# Side-chain changes in a minibinder against archaeal ribonuclease P protein component 2

The target was archaeal ribonuclease P protein component 2, a subunit of the enzyme that trims precursor tRNAs. Its site comprised a sheet face bearing aromatic side chains, the flanking helices and a basic N-terminal segment.

Target sequence: MKYRIPKSMRDKKRYLKVRLIAETTFTQDEVRHALWGSLLQLVGDLGASRTQTWVSSWEEEPGEGYVRCAIPAVDTVIVALKLITEMRKSHVTFVIEGVSGTIKSLRNAPDGAKIK

Starting binder, 73 residues: DYYYEFKSEEDIIEGMFDLQEEALKLSASEFRKEFANFMKAAESVFERTGNENLKKNIESEAEFVLSLIEANQ

Co-folded model of the target and the binder:
């Protein structure tokens, strides 16, 4: 049996295109854990859960992927990403290249050009 | 609750985010079934684009989600 994915669910989310600058590669699981740990530090357990944050389509080389979160949480997730400066005792820097309501917009836009 | 109608890689990526979030409500058996339906719907897009990296990433993400479900049961 097939069901259409509800439009209202997608309209309540934002996608972030994220790049990781580091001297080595990191798996999606390592990125997910680092982001979750940062969110916990920033807003606590309940706050982190309310952001509805997921990481997907991570490519270890060159270190990029997508993060999705609830619309009200976008600024919190951006701050959480920027606060991650170290993973496995190596310096890292996360760069947010764009924010959009659709993946298509992020894949078609110049870096940092669209927020929707 | 979902059916999968993918016209592009972007649709697949968005769909996988939705599936990951909904998986918190599923048993391992239910998730395996939903992911099989997901991949069946994505088949024509993967064949048309030839993007094996995306396909492998989606499959790896499903294995991660399944491990979370199994750890919580």
């Amino acid at each position: 049996m097939k069901y259409r994915i509800p439009k209202s669910m997608r309209d309540k989310k934002r996608y972030l295109k994220v790049r990781l600058i580091a001297e080595t590669t990191f798996t999606q699981d390592e990125v997910r854990h680092a982001l979750w740990g940062s969110l916990l530090q920033l807003v606590g357990d309940l706050g982190a859960s309310r952001t509805q944050t997921w990481v997907s389509s991570w490519e270890e080389e060159p270190g990029e992927g997508y993060v999705r979160c609830a619309i009200p949480a976008v600024d919190t997730v951006i701050v959480a990403l920027k606060l991650i400066t170290e993973m496995r005792k190596s310096h890292v820097t996360f760069v947010i290249e764009g924010v959009s309501g659709t993946i298509k917009s992020l894949r078609n836009a110049p870096d940092g050009a669209k927020i929707k | 609750d979902y059916y999968y109608e993918f016209k592009s890689e972007e649709d697949i990526i968005e769909g996988m985010f939705d599936l990951q979030e909904e998986a918190l409500k599923l048993s391992a058996s239910e998730f395996r079934k939903e992911f099989a339906n997901f991949m069946k719907a994505a088949e024509s897009v993967f064949e048309r684009t030839g993007n094996e990296n995306l396909k492998k990433n989606i499959e790896s993400e499903a294995e991660f989600v399944l491990s979370l479900i199994e750890a919580n049961q």

Nothing was measured; all structures and effects on binding were computed. The starting binder met the site through its N-terminal loop and helices 1 and 3. Each variant was made from the incumbent, the best design so far, and compared with it.

## L24Y

With L24Y, the binder was predicted to grip the target less well. Binder Leu24, in helix 1, had rested against target Trp54, which the tyrosine only grazed. Binder Glu21 picked up contact with Trp54 but lost its hydrogen bond to target Gln52. The larger ring probably fitted poorly beside the indole, and leucine stayed.

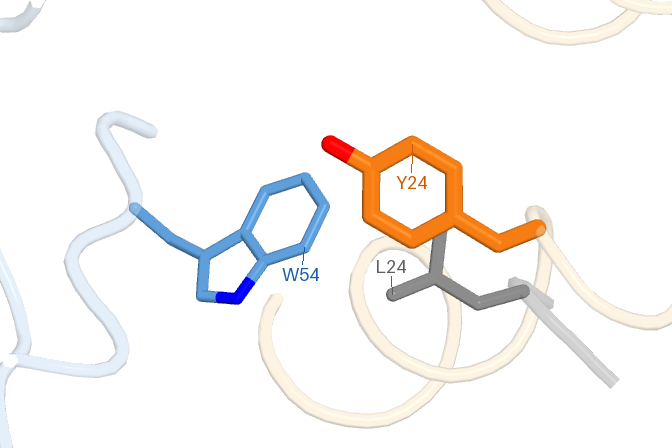
L24Y beside target Trp54, with the old side chain gray, the new one orange and the target blue. Each close-up shows one of several predicted models, with close polar atoms joined by dashes; a bond that most other predictions lack is treated as absent in the text.

## Q20M

With the incumbent as the baseline, Q20M raised predicted affinity. Both side chains lay against target Trp54 from helix 1, but nonpolar methionine plausibly suited the indole better than an amide did. Binder Glu61 also gained a hydrogen bond to target Gln28. Q20M was carried forward.

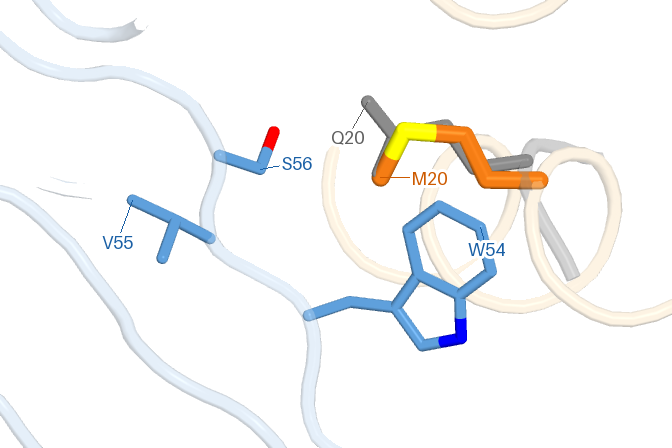
Q20M with target Trp54, Val55 and Ser56.

## E61D

When the binder carried E61D, its modelled affinity held steady. In helix 3, the shorter acid kept hydrogen bonds to target Gln28 and Ser56, lost one to the backbone of target Ser57 and added a salt bridge to target Arg32. Binder Phe64 and Leu68 reached target Trp54, while the binder's N-terminal loop lost backbone pairing with target Tyr3. Gains and losses may have cancelled, and the change was set aside.

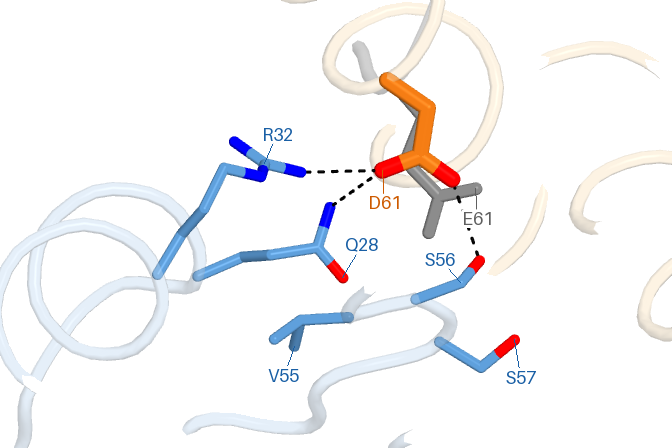
E61D with target Gln28, Arg32, Ser56 and Ser57.

## G15A/S60D/E61D

Logged against the incumbent, G15A/S60D/E61D came out better in predicted binding. Neither binder Ala15, in helix 1, nor Asp60, in helix 3, held a steady target contact, while Asp61 again paired with target Arg32. Alanine favors a helix more than glycine does and may have steadied the fold. E61D alone had been neutral, suggesting that the other changes contributed, but neither was isolated. All three were carried forward.

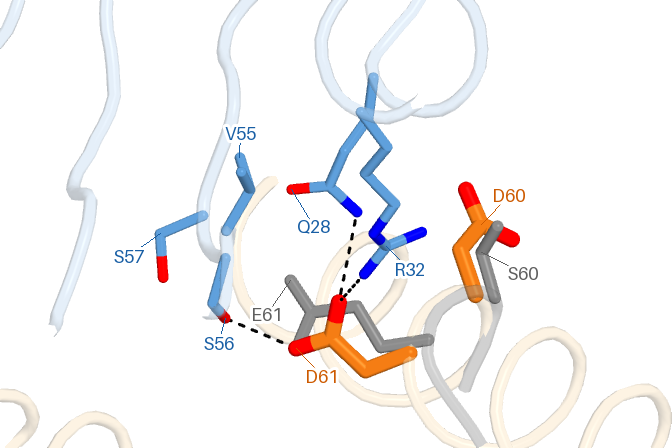
E61D and S60D with target Gln28, Arg32 and Ser56.

## F17I/M20L/D61Y

With F17I/M20L/D61Y, the predicted grip was far worse, and no reliable bound arrangement emerged. Binder Phe17, in helix 1, had nestled among target Tyr15, Trp54, Tyr66 and Arg68. Isoleucine removed that ring, leucine reshaped the side chain facing target Trp54, and tyrosine removed the charge paired with target Arg32. The loss could not be assigned to any one change.

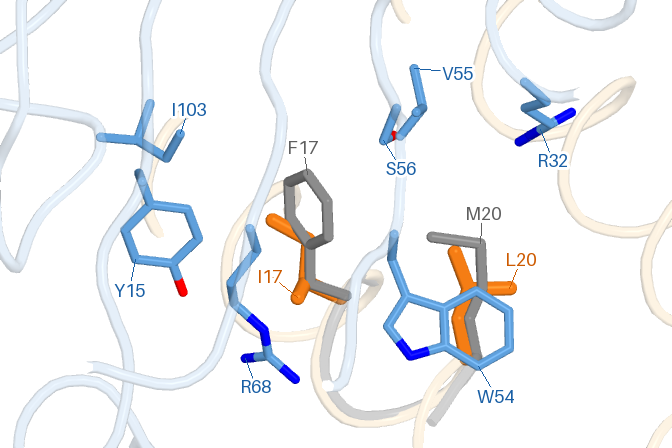
F17I and M20L laid onto the earlier design's pose, near target Tyr15, Trp54 and Arg68.

## K7E

Relative to the incumbent, K7E kept computed affinity at baseline. This binder loop position had no lasting target contact with either charge, which probably explained the indifference. New contacts from binder Ala15 and Asp18 to target Tyr3 brought no evident benefit, and Lys7 stayed.

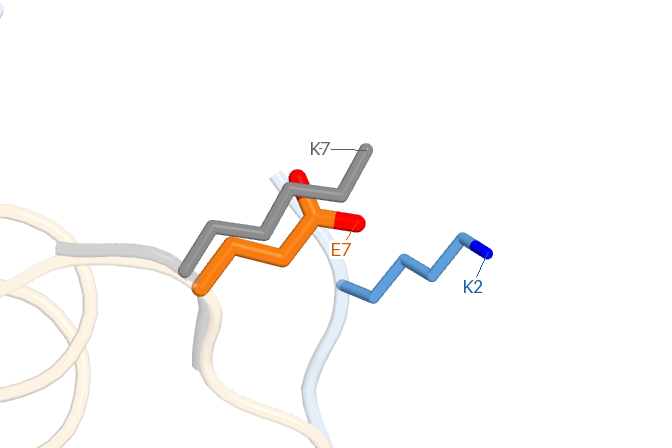
K7E with target Lys2.

## I13M

When the binder carried I13M, its expected affinity stayed level. Binder Ile13, in helix 1, had touched target Ile103, and the longer methionine also reached target Tyr66 and Arg107. The cost of ordering a flexible chain may have offset that wider contact. Isoleucine was retained.

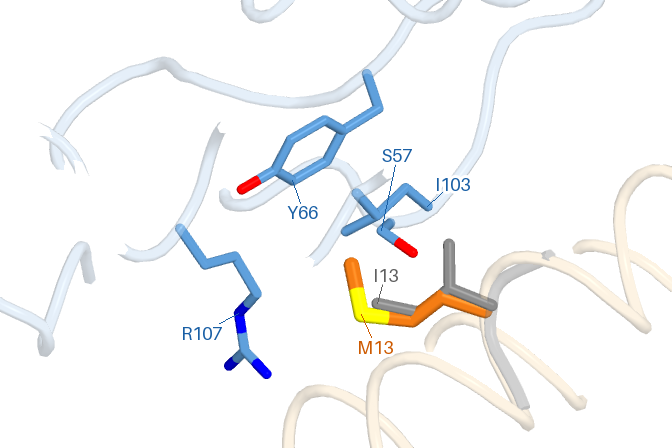
I13M with target Tyr66, Ile103 and Arg107.

## F17M

Set against the incumbent, F17M registered as worse in predicted binding. Methionine still met target Tyr15, Ser56, Tyr66 and Arg68, but no longer Trp54, Val55 or Val67. A narrow chain apparently covered this sheet face less fully than a flat ring, and Phe17 remained.

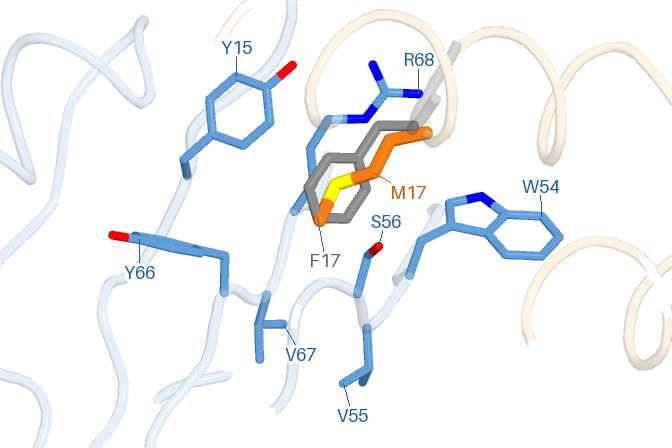
F17M with target Tyr15, Trp54, Val55, Tyr66 and Val67.

## D61E

With D61E, the modelled grip became far weaker. Glutamate preserved the bonds to target Gln28, Ser56 and Arg32 and added a hydrogen bond to target Trp54, but binder Glu21 and Phe64 lost their packing against that indole. The contacts did not fully explain so large a drop. These two acids had been equivalent before G15A/S60D, so the preference for aspartate seemed to depend on the surrounding sequence. Asp61 stayed.

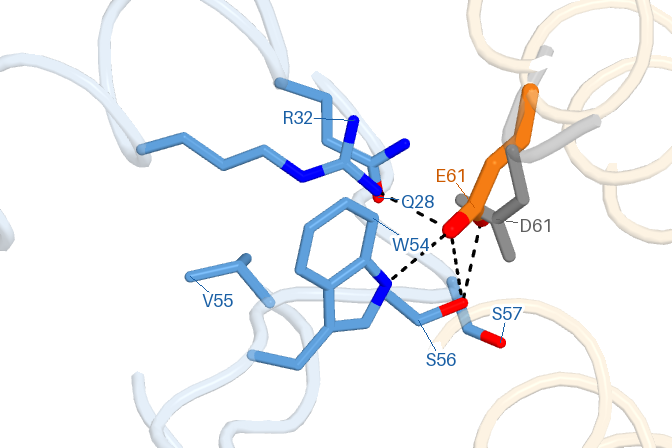
D61E with target Gln28, Arg32, Trp54 and Ser56.

## Y3H

Taking the incumbent as reference, Y3H left predicted affinity about the same. Binder Tyr3 had leaned on target Met1 and Lys2 and hydrogen-bonded to the Met1 backbone; histidine lay against target Arg4 instead. The two chain ends may have been pliable enough to trade contacts cheaply. The change was not kept.

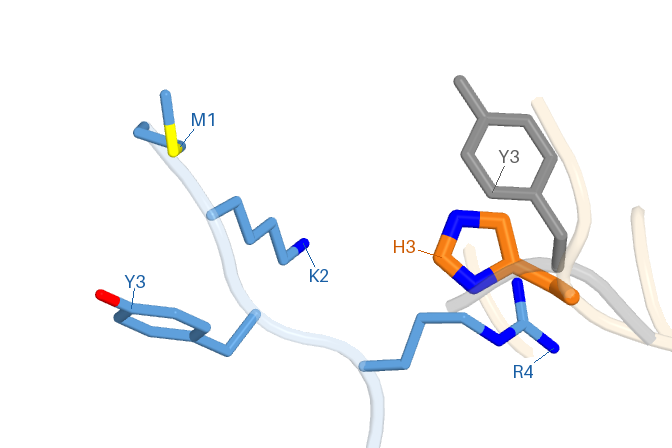
Y3H with target Met1, Lys2, Tyr3 and Arg4.

## E10R

Once the binder carried E10R, its computed affinity fell sharply, and it could not be placed on the target with confidence. Binder Glu10, in helix 1, had lain against target Ile103, Lys104 and Arg107, forming a salt bridge with the last. Arginine probably turned attraction into repulsion at this basic patch. Glutamate was retained.

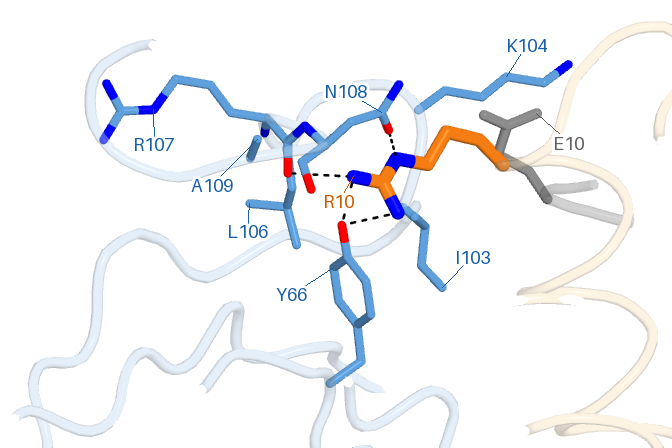
E10R with target Ile103, Lys104 and Arg107.

## N57Y

Compared with the incumbent, N57Y was logged as equivalent in predicted binding. Binder Asn57, in helix 3, had touched target Ser57 and hydrogen-bonded to the backbone of target Trp58. Tyrosine kept the first contact and exchanged the bond for packing against target Glu59, apparently an even trade. The incumbent stood.

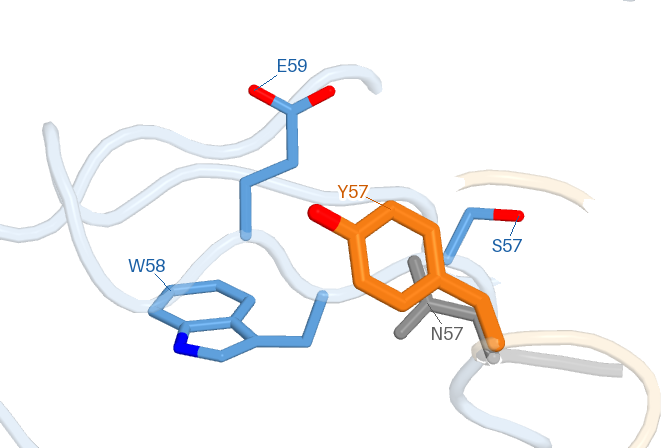
N57Y with target Ser57, Trp58 and Glu59.

## Y3W/F17L/E21L

With Y3W/F17L/E21L, the binder was expected to hold the target far less well, and its placement was uncertain. Besides enlarging a loop residue and removing the Phe17 ring, the variant eliminated binder Glu21, the helix 1 acid that had bridged target Lys13 and Arg68. Lost aromatic packing and lost charge pairing were both plausible causes, but could not be separated. None of the changes was kept.

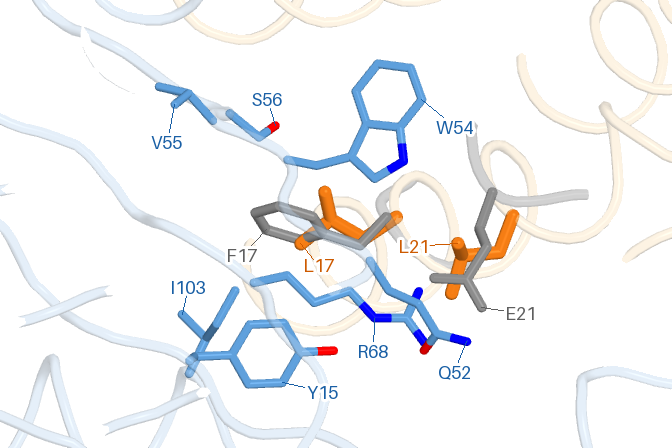
F17L and E21L with target Tyr15, Gln52, Trp54 and Arg68.

## F17Y

Against the incumbent baseline, F17Y lowered predicted affinity. Tyrosine retained much of the ring packing and added hydrogen bonds to the backbone of target Ser56 and Tyr66, yet lost contact with target Val55 and Val67. Accommodating the hydroxyl and stripping its water may have cost more than those bonds returned. Phenylalanine stayed.

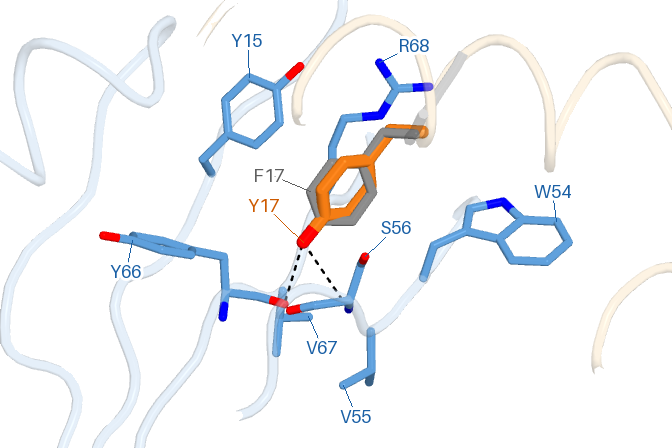
F17Y with target Val55, Ser56, Tyr66 and Val67.

## D1Y/Y3A/E21D

When the binder carried D1Y/Y3A/E21D, its modelled affinity fell. Binder position 1 made no steady contact either way, and Ala3 gave up the contacts with target Met1 and Lys2. Binder Asp21 still paired with target Arg68 and hydrogen-bonded to Gln52 and now Trp54, but lost the salt bridge to target Lys13. Shorter reach may have mattered, although no variant isolated it. The incumbent was unchanged.

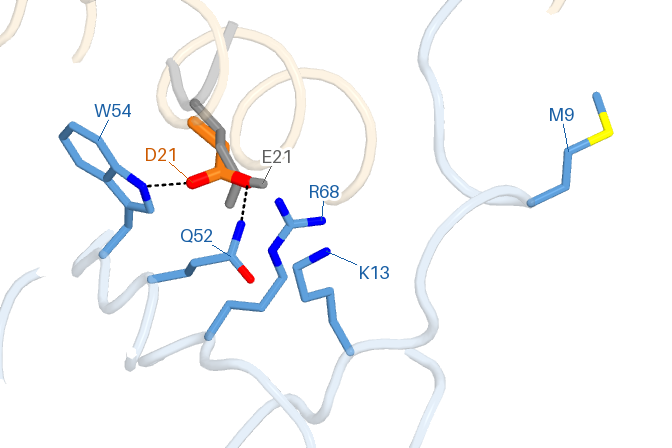
E21D with target Lys13, Gln52, Trp54 and Arg68.

## N57S

Entered against the incumbent, N57S came out better in computed binding. The binder's new serine kept the hydrogen bond to the backbone of target Trp58 and added bonds to target Gln28 and the backbone of target Ser57. Binder Leu54 also met target Ser57, and binder Asp60 bonded to target Gln28. A small polar side chain plausibly let helix 3 settle closer than asparagine or tyrosine had. N57S was carried forward.

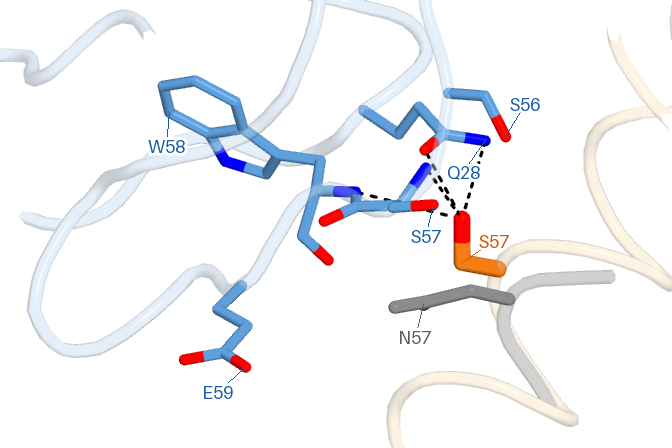
N57S with target Gln28, Ser57 and Trp58.

## D60N

With D60N, the predicted grip was about the same. Binder Asp60 had by then formed a salt bridge with target Arg32 alongside its bond to target Gln28. Asparagine hydrogen-bonded to both and to target Asp29, perhaps making up for the missing charge. Aspartate stayed.

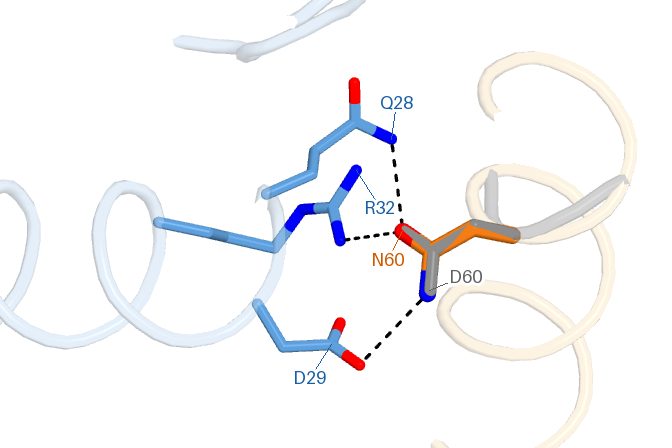
D60N with target Gln28, Asp29 and Arg32.

## G15A/Q20M/N57S/S60D/E61D

The best design overall carried these five changes. It was predicted to bind far better than the starting design, with a confidently modelled interface.

Final sequence: DYYYEFKSEEDIIEAMFDLMEEALKLSASEFRKEFANFMKAAESVFERTGNENLKKSIEDDAEFVLSLIEANQ

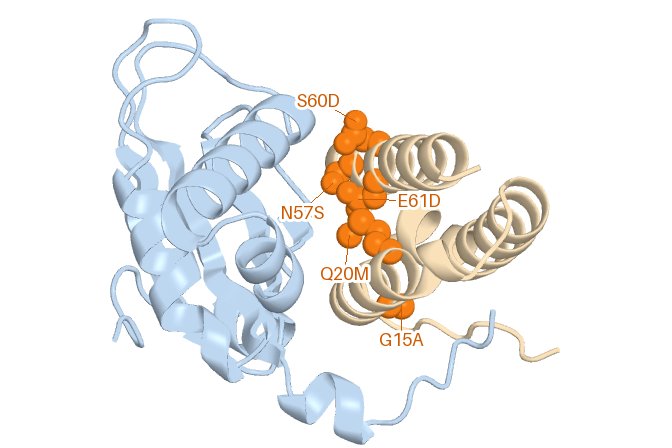
The final complex, with the target pale blue, the binder pale orange and side chains that differ from the start as orange spheres.

## What the target wanted from a binder

The predictions favored a nonpolar center bordered by acids. At binder position 17, phenylalanine suited the sheet face around target Tyr15, Trp54 and Tyr66 better than methionine or tyrosine. Beside target Trp54, methionine was preferred to glutamine at binder position 20, and leucine to tyrosine at 24, with binder Phe64 and Leu68 adding cover. Along helix 1 of the final model, binder Glu9 and Glu10 paired with target Arg107, binder Glu14 and Asp18 with target Arg10, and binder Glu21 with target Lys13 and Arg68.

On helix 3, the predictions favored short polar side chains: serine at 57 against the target backbone, and aspartate at 61 toward target Gln28, Ser56 and Arg32, the latter preference appearing only alongside G15A/S60D. Binder positions 3, 7, 13 and 60 tolerated the single changes tried.

The predictions argued against a positive charge at binder position 10, replacing Phe17, tyrosine at 24 and lengthening Asp61 in that background. They also cautioned against shortening or removing the acid at 21, though that evidence came only from combined changes.